Substitutions in a minibinder against ferrous iron transport protein A

The target is bacterial ferrous iron transport protein A.

Target sequence: MKLAELQRGDKAVVTSVDSSGETGMRLIDMGLVAGAHLKFLRKAPLGDPIEIQIRGFLLALRKEEAARISVEVTGHMGDGVPMGKRERKGRMKGRRHEGKA

Starting minibinder sequence: QSEKEEKLYREFFEEFAKKLRKKGYRVTYYPDTDIVALEYDYKSEEELEKLEKEVEKIYDEVWKEVLKRQ

All structures and effects on binding described here are computational predictions, not measurements.

1. The first candidate carries E39P in the binder's second strand, where the glutamate lies against target F57. The substitution is predicted to be damaging, and the starting design is retained. Proline still touches F57, so the contacts alone do not explain the result. The preceding binder residue, L38, forms a backbone hydrogen bond with target L58, and the constrained proline backbone may fit poorly beside this strand pairing.

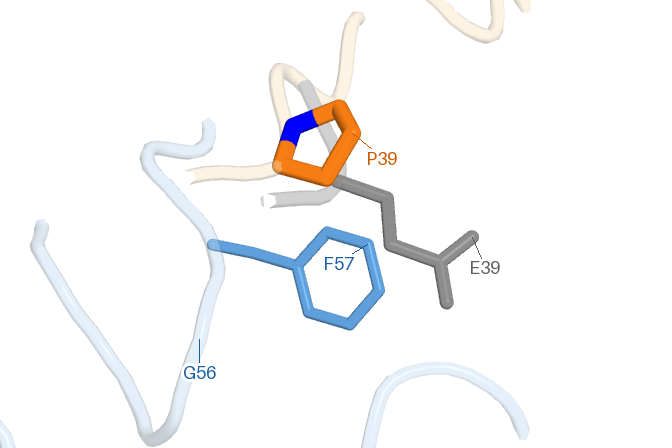
Binder substitution E39P beside target G56 and F57, with the old side chain in gray, the new one in orange and target residues in blue. Only one of the repeated predictions is pictured each time, with dashes for its possible hydrogen bonds; the description keeps to bonds found in a majority of the models.

2. F16Y adds a hydroxyl to a ring in the binder's first helix that rests on target A60. This is predicted to be advantageous, and the candidate becomes the best design so far. The tyrosine keeps the A60 contact and forms a hydrogen bond with target E51, while binder Y40 gains one to the backbone of target R55. The likely benefit is that the hydroxyl gives a nearby carboxylate a partner without sacrificing the packing of the ring.

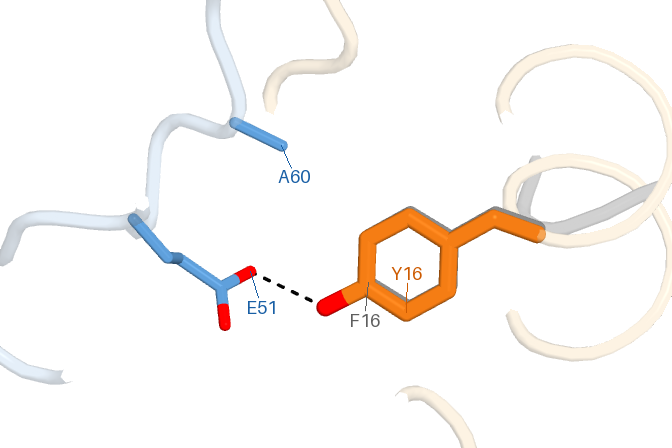
Binder substitution F16Y with target E51 and A60.

3. T33E places an acid in the binder loop before the second strand, where threonine contacts target T23. The change is predicted to be tolerated, with no clear gain, and is not carried forward. Glutamate keeps the T23 contact and forms a salt bridge with target R26. It also takes over from binder D32 as the acid lying close to target E22. The new attraction may add little because it comes with a like charge nearby.

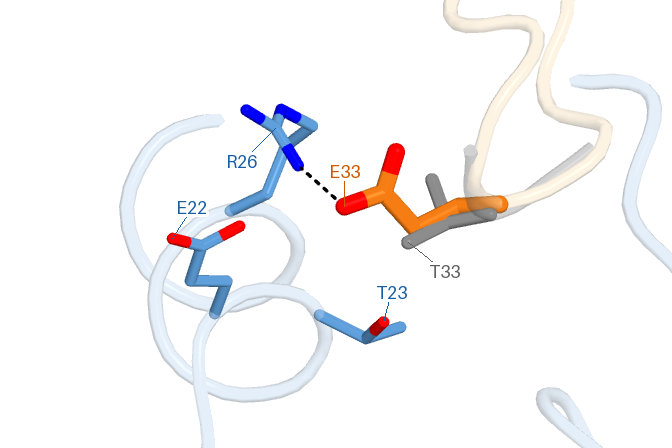
Binder substitution T33E with target E22, T23 and R26.

4. In the same loop, D32G removes a binder side chain that forms a salt bridge with target R26 and sits near the like-charged target E22. The effect is predicted to be damaging, so the aspartate stays. Glycine makes no persistent contact with the target. Loss of the salt bridge need not be the cause, since glycine also gives the backbone more freedom and may leave the loop less well organized.

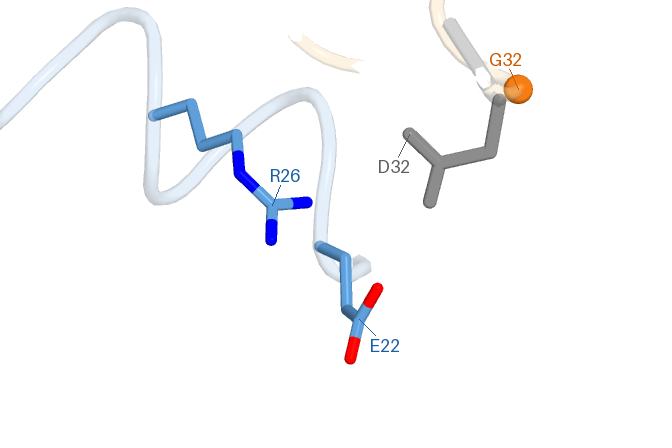
Binder substitution D32G with target E22 and R26.

5. This candidate combines F13Y and Y30F. Binder F13, in the first helix, sits against target P49, A60, L61 and R62, and binder Y30, in the first strand, lies on target R26 and M30. The pair is predicted to be damaging and is dropped. Y13 gains a hydrogen bond to the R62 backbone but loses L61, which binder I35 now touches, while F30 keeps both partners. A hydroxyl may disturb the largely nonpolar packing at position 13, although the effects of the two substitutions cannot be separated.

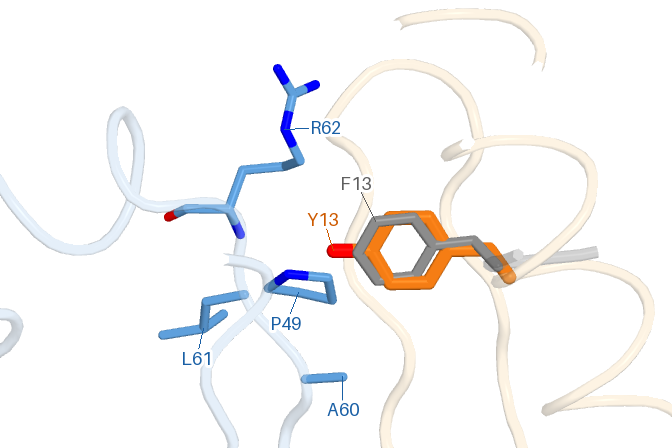
Binder substitution F13Y with target P49, A60, L61 and R62.

6. D32Q exchanges the binder aspartate near target E22 and R26 for a longer, neutral amide. It is predicted to be tolerated, leaving the best design so far unchanged. Glutamine only grazes E22 and makes no salt bridge with R26. That bridge therefore appears dispensable, perhaps because removing the charge also relieves repulsion from E22.

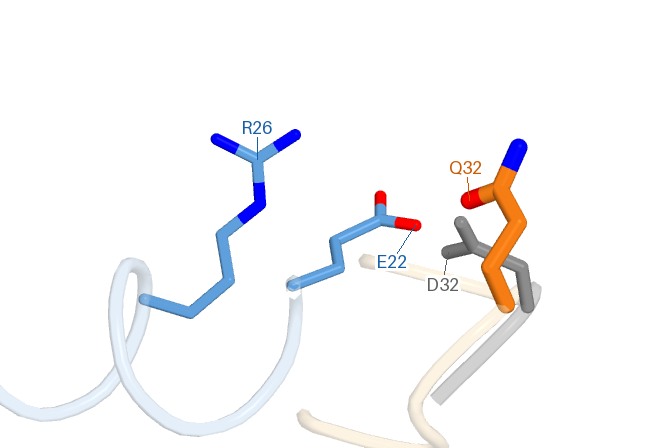
Binder substitution D32Q with target E22 and R26.

7. Y16M and Y59R replace a tyrosine in each binder helix. Y16 forms a hydrogen bond with target E51 and touches target A60. Y59 lies against target R42, A44 and E51 and forms hydrogen bonds with the target backbone at A44 and P49. Together the substitutions are predicted to be severely damaging, and neither is kept. The binder can no longer be placed reliably on the target, so no new contacts can be assigned. Losing both rings around E51 and introducing a positive charge near R42 are plausible causes, but neither substitution can be singled out.

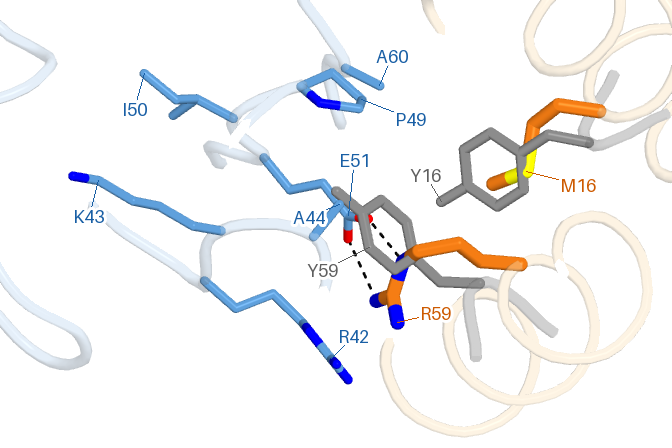
Binder substitutions Y59R and Y16M with target R42, A44, P49, E51, A60 and neighboring residues.

8. I35Y and L51Y introduce tyrosines at two aliphatic positions. Binder I35, in the second strand, touches target M30, and binder L51, in the second helix, touches target L58. The combination is predicted to be strongly damaging and is discarded. Y35 leaves M30 for target R26, L59 and L61, and Y51 finds no lasting partner. Binder L38 gains packing against L58, but binder Y30 loses M30, and binder Y40 loses its hydrogen bond to target R55 and its packing against target G56. One or both rings may be too bulky, shifting the fit along the strand.

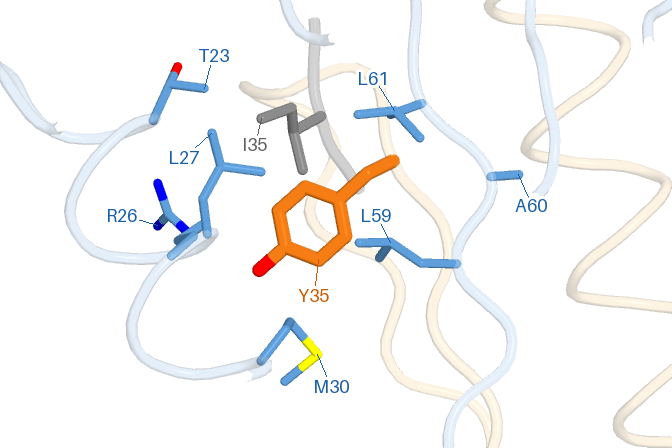
Binder substitution I35Y with target R26, M30, L59, L61 and neighboring residues.

9. Y9W enlarges a ring in the binder's first helix that contacts target D48, P49 and R62. Tryptophan is predicted to be tolerated, but it brings no clear benefit and is not adopted. It stays against D48 and R62 and adds a hydrogen bond to the D48 backbone. The P49 contact disappears, as does the bond from binder Y40 to target R55, so gains and losses may roughly cancel.

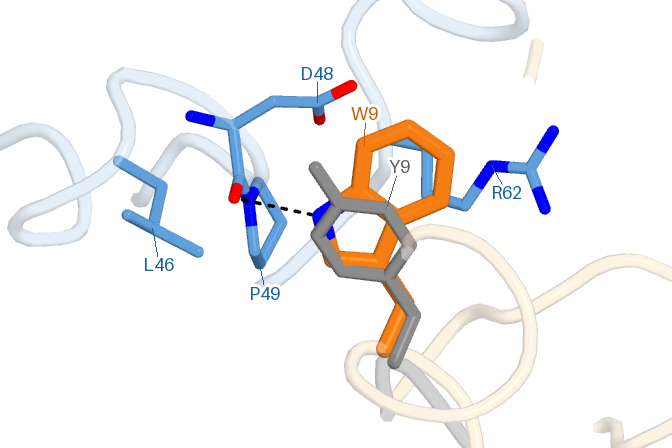
Binder substitution Y9W with target L46, D48, P49 and R62.

10. D32S puts a small polar residue in place of the binder aspartate that pairs with target R26 near target E22. The substitution is predicted to be tolerated, and the best design so far stands. Serine forms a hydrogen bond with E22, while the R26 salt bridge and the bond from binder Y40 to target R55 are lost. Turning a repulsion into a hydrogen bond may compensate for these losses. That so small a residue suffices also supports flexibility as the difficulty with glycine.

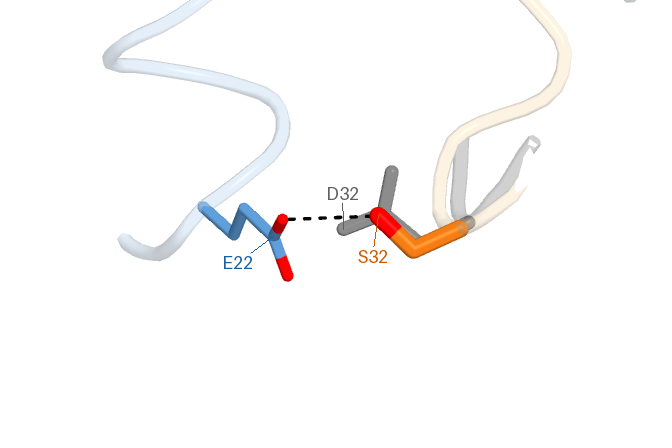
Binder substitution D32S with target E22, the old binder overlaid on the new pose.

11. L38W and E39V alter adjacent residues of the binder's second strand, where L38 pairs through its backbone with target L58 and E39 rests on target F57. The candidate is set aside, as the change is predicted to be highly damaging. W38 keeps the backbone bond and contacts target E51 and L58, and V39 still touches F57. However, binder Y40 loses its hydrogen bonds to the target backbone at R55 and G56, and target L61 contacts binder I35 instead of F13. The substitutions may together distort the end of the strand pairing, outweighing the added packing.

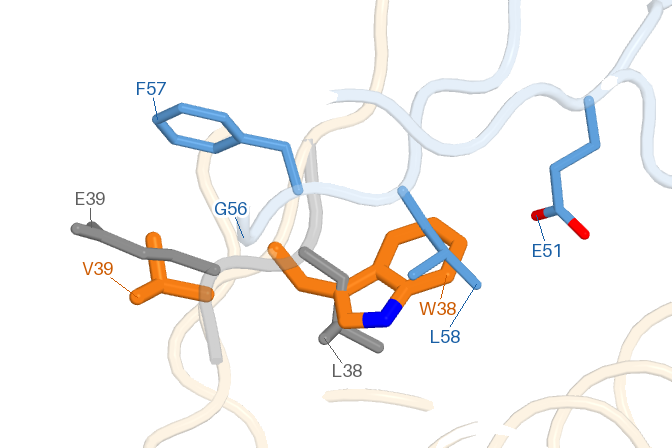
Binder substitutions L38W and E39V with target E51, G56, F57 and L58, the old binder overlaid on the new pose.

12. V55T replaces a methyl group with a hydroxyl in the binder's second helix, where valine touches target L58. The substitution is predicted to be advantageous and joins F16Y in the best design so far. Threonine preserves the L58 contact, and binder Y40 now forms hydrogen bonds to the target backbone at I54 and G56 instead of R55. A similarly shaped but more polar residue may suit a site where L58 borders the charged target residues R42 and E51, though the direct contacts do not establish this.

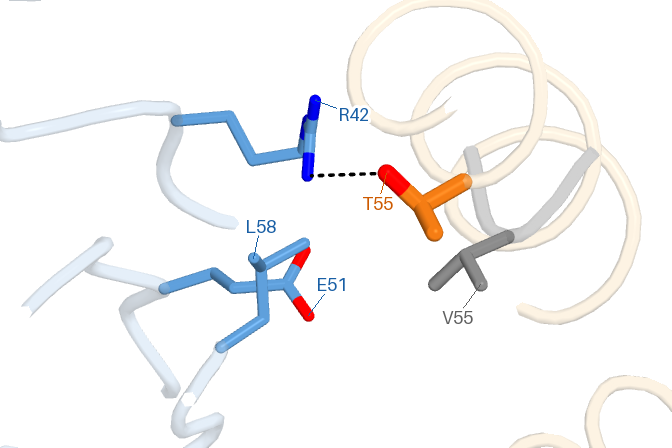
Binder substitution V55T with target R42, E51 and L58.

13. L67E introduces a charge near the end of the binder's second helix, at a leucine with no regular target contact. It is predicted to be tolerated and is not taken forward. Glutamate likewise has no consistent partner, which suggests that this position contributes little to the interface.

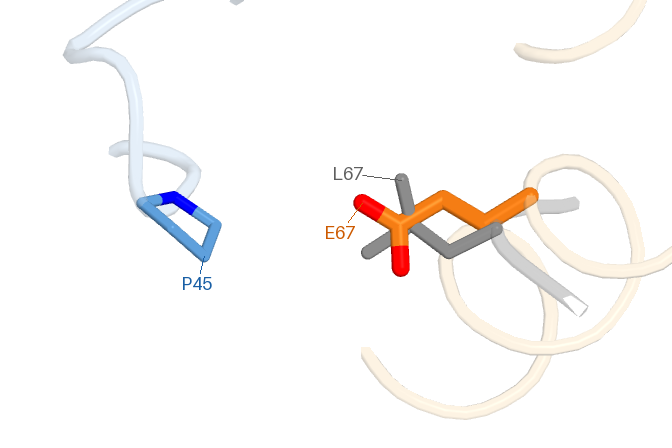
Binder substitution L67E with target P45.

14. This candidate pairs L38I with Y59E. Binder L38 makes the backbone bond to target L58, while binder Y59 contacts target R42, K43, A44 and E51 and bonds to the target backbone at A44 and P49. The pair is predicted to be damaging, and both original residues remain. I38 keeps its backbone bond and adds packing against L58. E59 forms a salt bridge with R42 but gives up the tyrosine's contacts and lies near the like-charged E51. Elsewhere, binder E45 and L48 gain contacts with target K39 and Q53, respectively, while binder D32 loses its salt bridge and Y40 its newly gained hydrogen bonds. Lost aromatic packing and charge repulsion are plausible causes, though a contribution from L38I cannot be excluded.

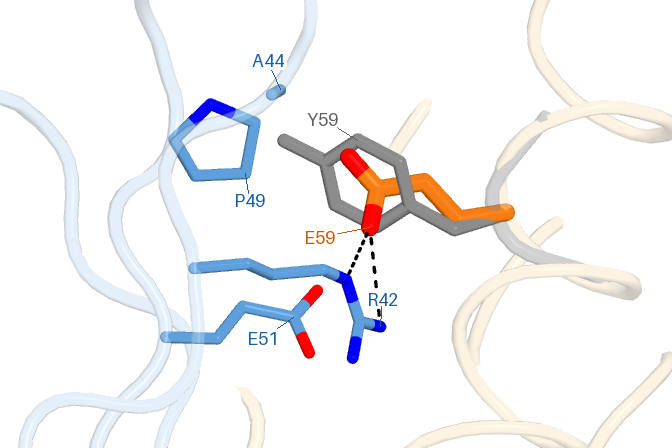
Binder substitution Y59E with target R42, A44, P49 and E51, the old binder overlaid on the new pose.

15. D32Y brings an aromatic ring to the binder loop position where aspartate faces target E22 and R26. The ring is predicted to be tolerated, without displacing the best design so far. It makes no sustained target contact. Since glutamine, serine and tyrosine are all accepted and glycine is not, this position probably matters more for loop conformation than for any particular interaction.

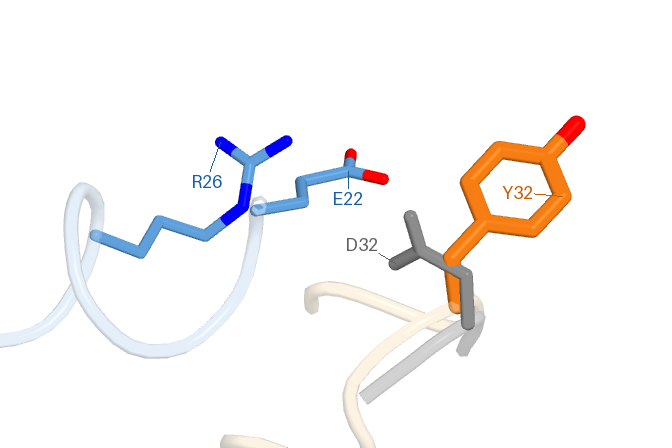
Binder substitution D32Y with target E22 and R26.

16. Y30M and E52N are made together. Binder Y30 lies on target R26 and M30. Binder E52, in the second helix, forms a salt bridge with target K39, touches target L41 and has a backbone hydrogen bond with target R42. The combination is predicted to be tolerated and is not retained. The methionine keeps only the contact with target M30, and the asparagine keeps L41 and R42. Binder D34 no longer packs against target R62, but binder E45 takes over the K39 salt bridge, and binder L38 and L48 settle against target L58 and Q53, respectively. These replacements may offset what is lost.

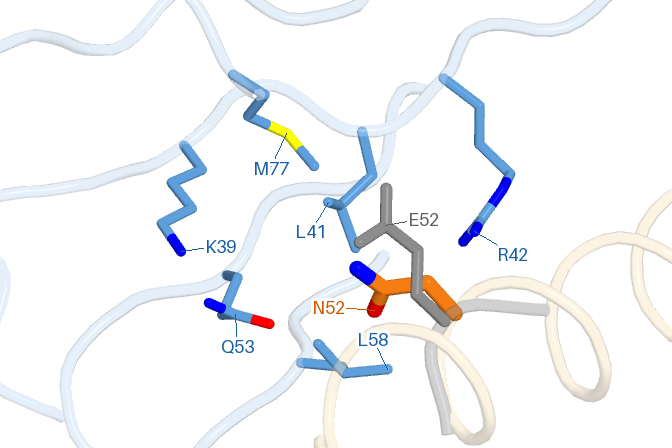
Binder substitution E52N with target K39, L41, R42, Q53 and L58 among the residues shown.

17. T33E returns, now with Y59W. Binder T33 touches target T23, and binder Y59 lies against target R42, K43, A44 and E51, with hydrogen bonds to the target backbone at A44 and P49. The pair is predicted to be advantageous, and both substitutions are kept. E33 retains T23 and replaces binder D32 both in the salt bridge with target R26 and as the acid near target E22. W59 gives up the hydrogen bonds but extends its packing to target P49 and I50. Because T33E alone makes little difference in candidate 3, the broader ring is the likelier source of the gain, although Y59W is not examined alone and the two may cooperate.

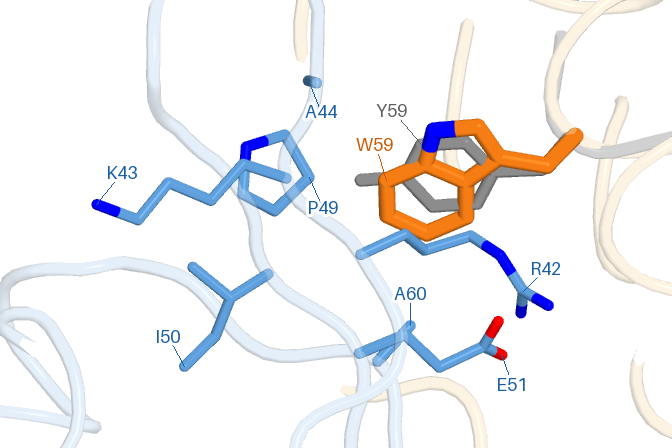
Binder substitution Y59W with target R42, K43, A44, P49, I50, E51 and A60.

The best design overall is candidate 17, which carries F16Y, T33E, V55T and Y59W. Together these are predicted to be strongly advantageous relative to the starting design, and the interface is modelled with confidence.

Final minibinder sequence: QSEKEEKLYREFFEEYAKKLRKKGYRVTYYPDEDIVALEYDYKSEEELEKLEKETEKIWDEVWKEVLKRQ

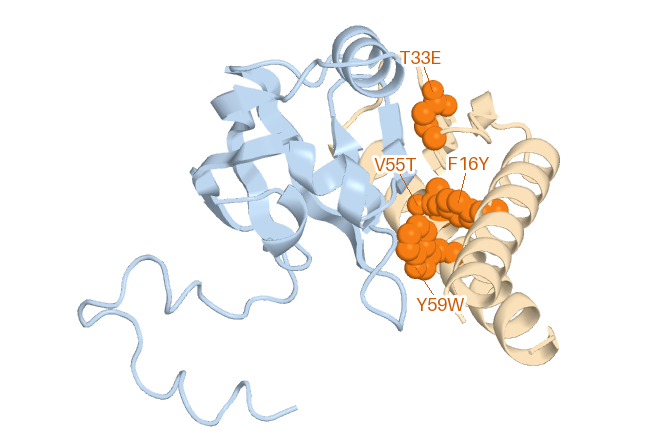
The whole final complex, with the target in pale blue, the binder in pale orange and side chains that differ from the start as orange spheres.

For this target, the predictions favor a binder that pairs a strand with the target's own, through backbone hydrogen bonds from binder V36, L38 and Y40 to target A60, L58 and G56. Small or medium side chains suit the surroundings of this pairing, with binder I35 and A37 against target M30, and binder L51 and T55 against target L58. Threonine is preferred to valine at position 55, and in the final model it also forms a hydrogen bond with target R42.

The predictions also favor aromatic rings around target P49, supplied by binder positions 9, 12, 13, 59 and 63, and a tyrosine at position 16 to reach target E51. Position 59 fares best as tryptophan, in combination with E33. Binder acids complement the surrounding basic target residues, with E6 and D34 meeting R62, E33 meeting R26, E52 meeting K39 and E56 meeting R8, although the salt bridges removed at positions 32 and 52 appear individually dispensable.

The predictions disfavor proline at binder position 39 and glycine at position 32. On the less direct evidence of paired substitutions, they also argue against a charged residue at 59, loss of the ring at 16, bulky aromatics at 35, 38 and 51, and the combination of F13Y with Y30F.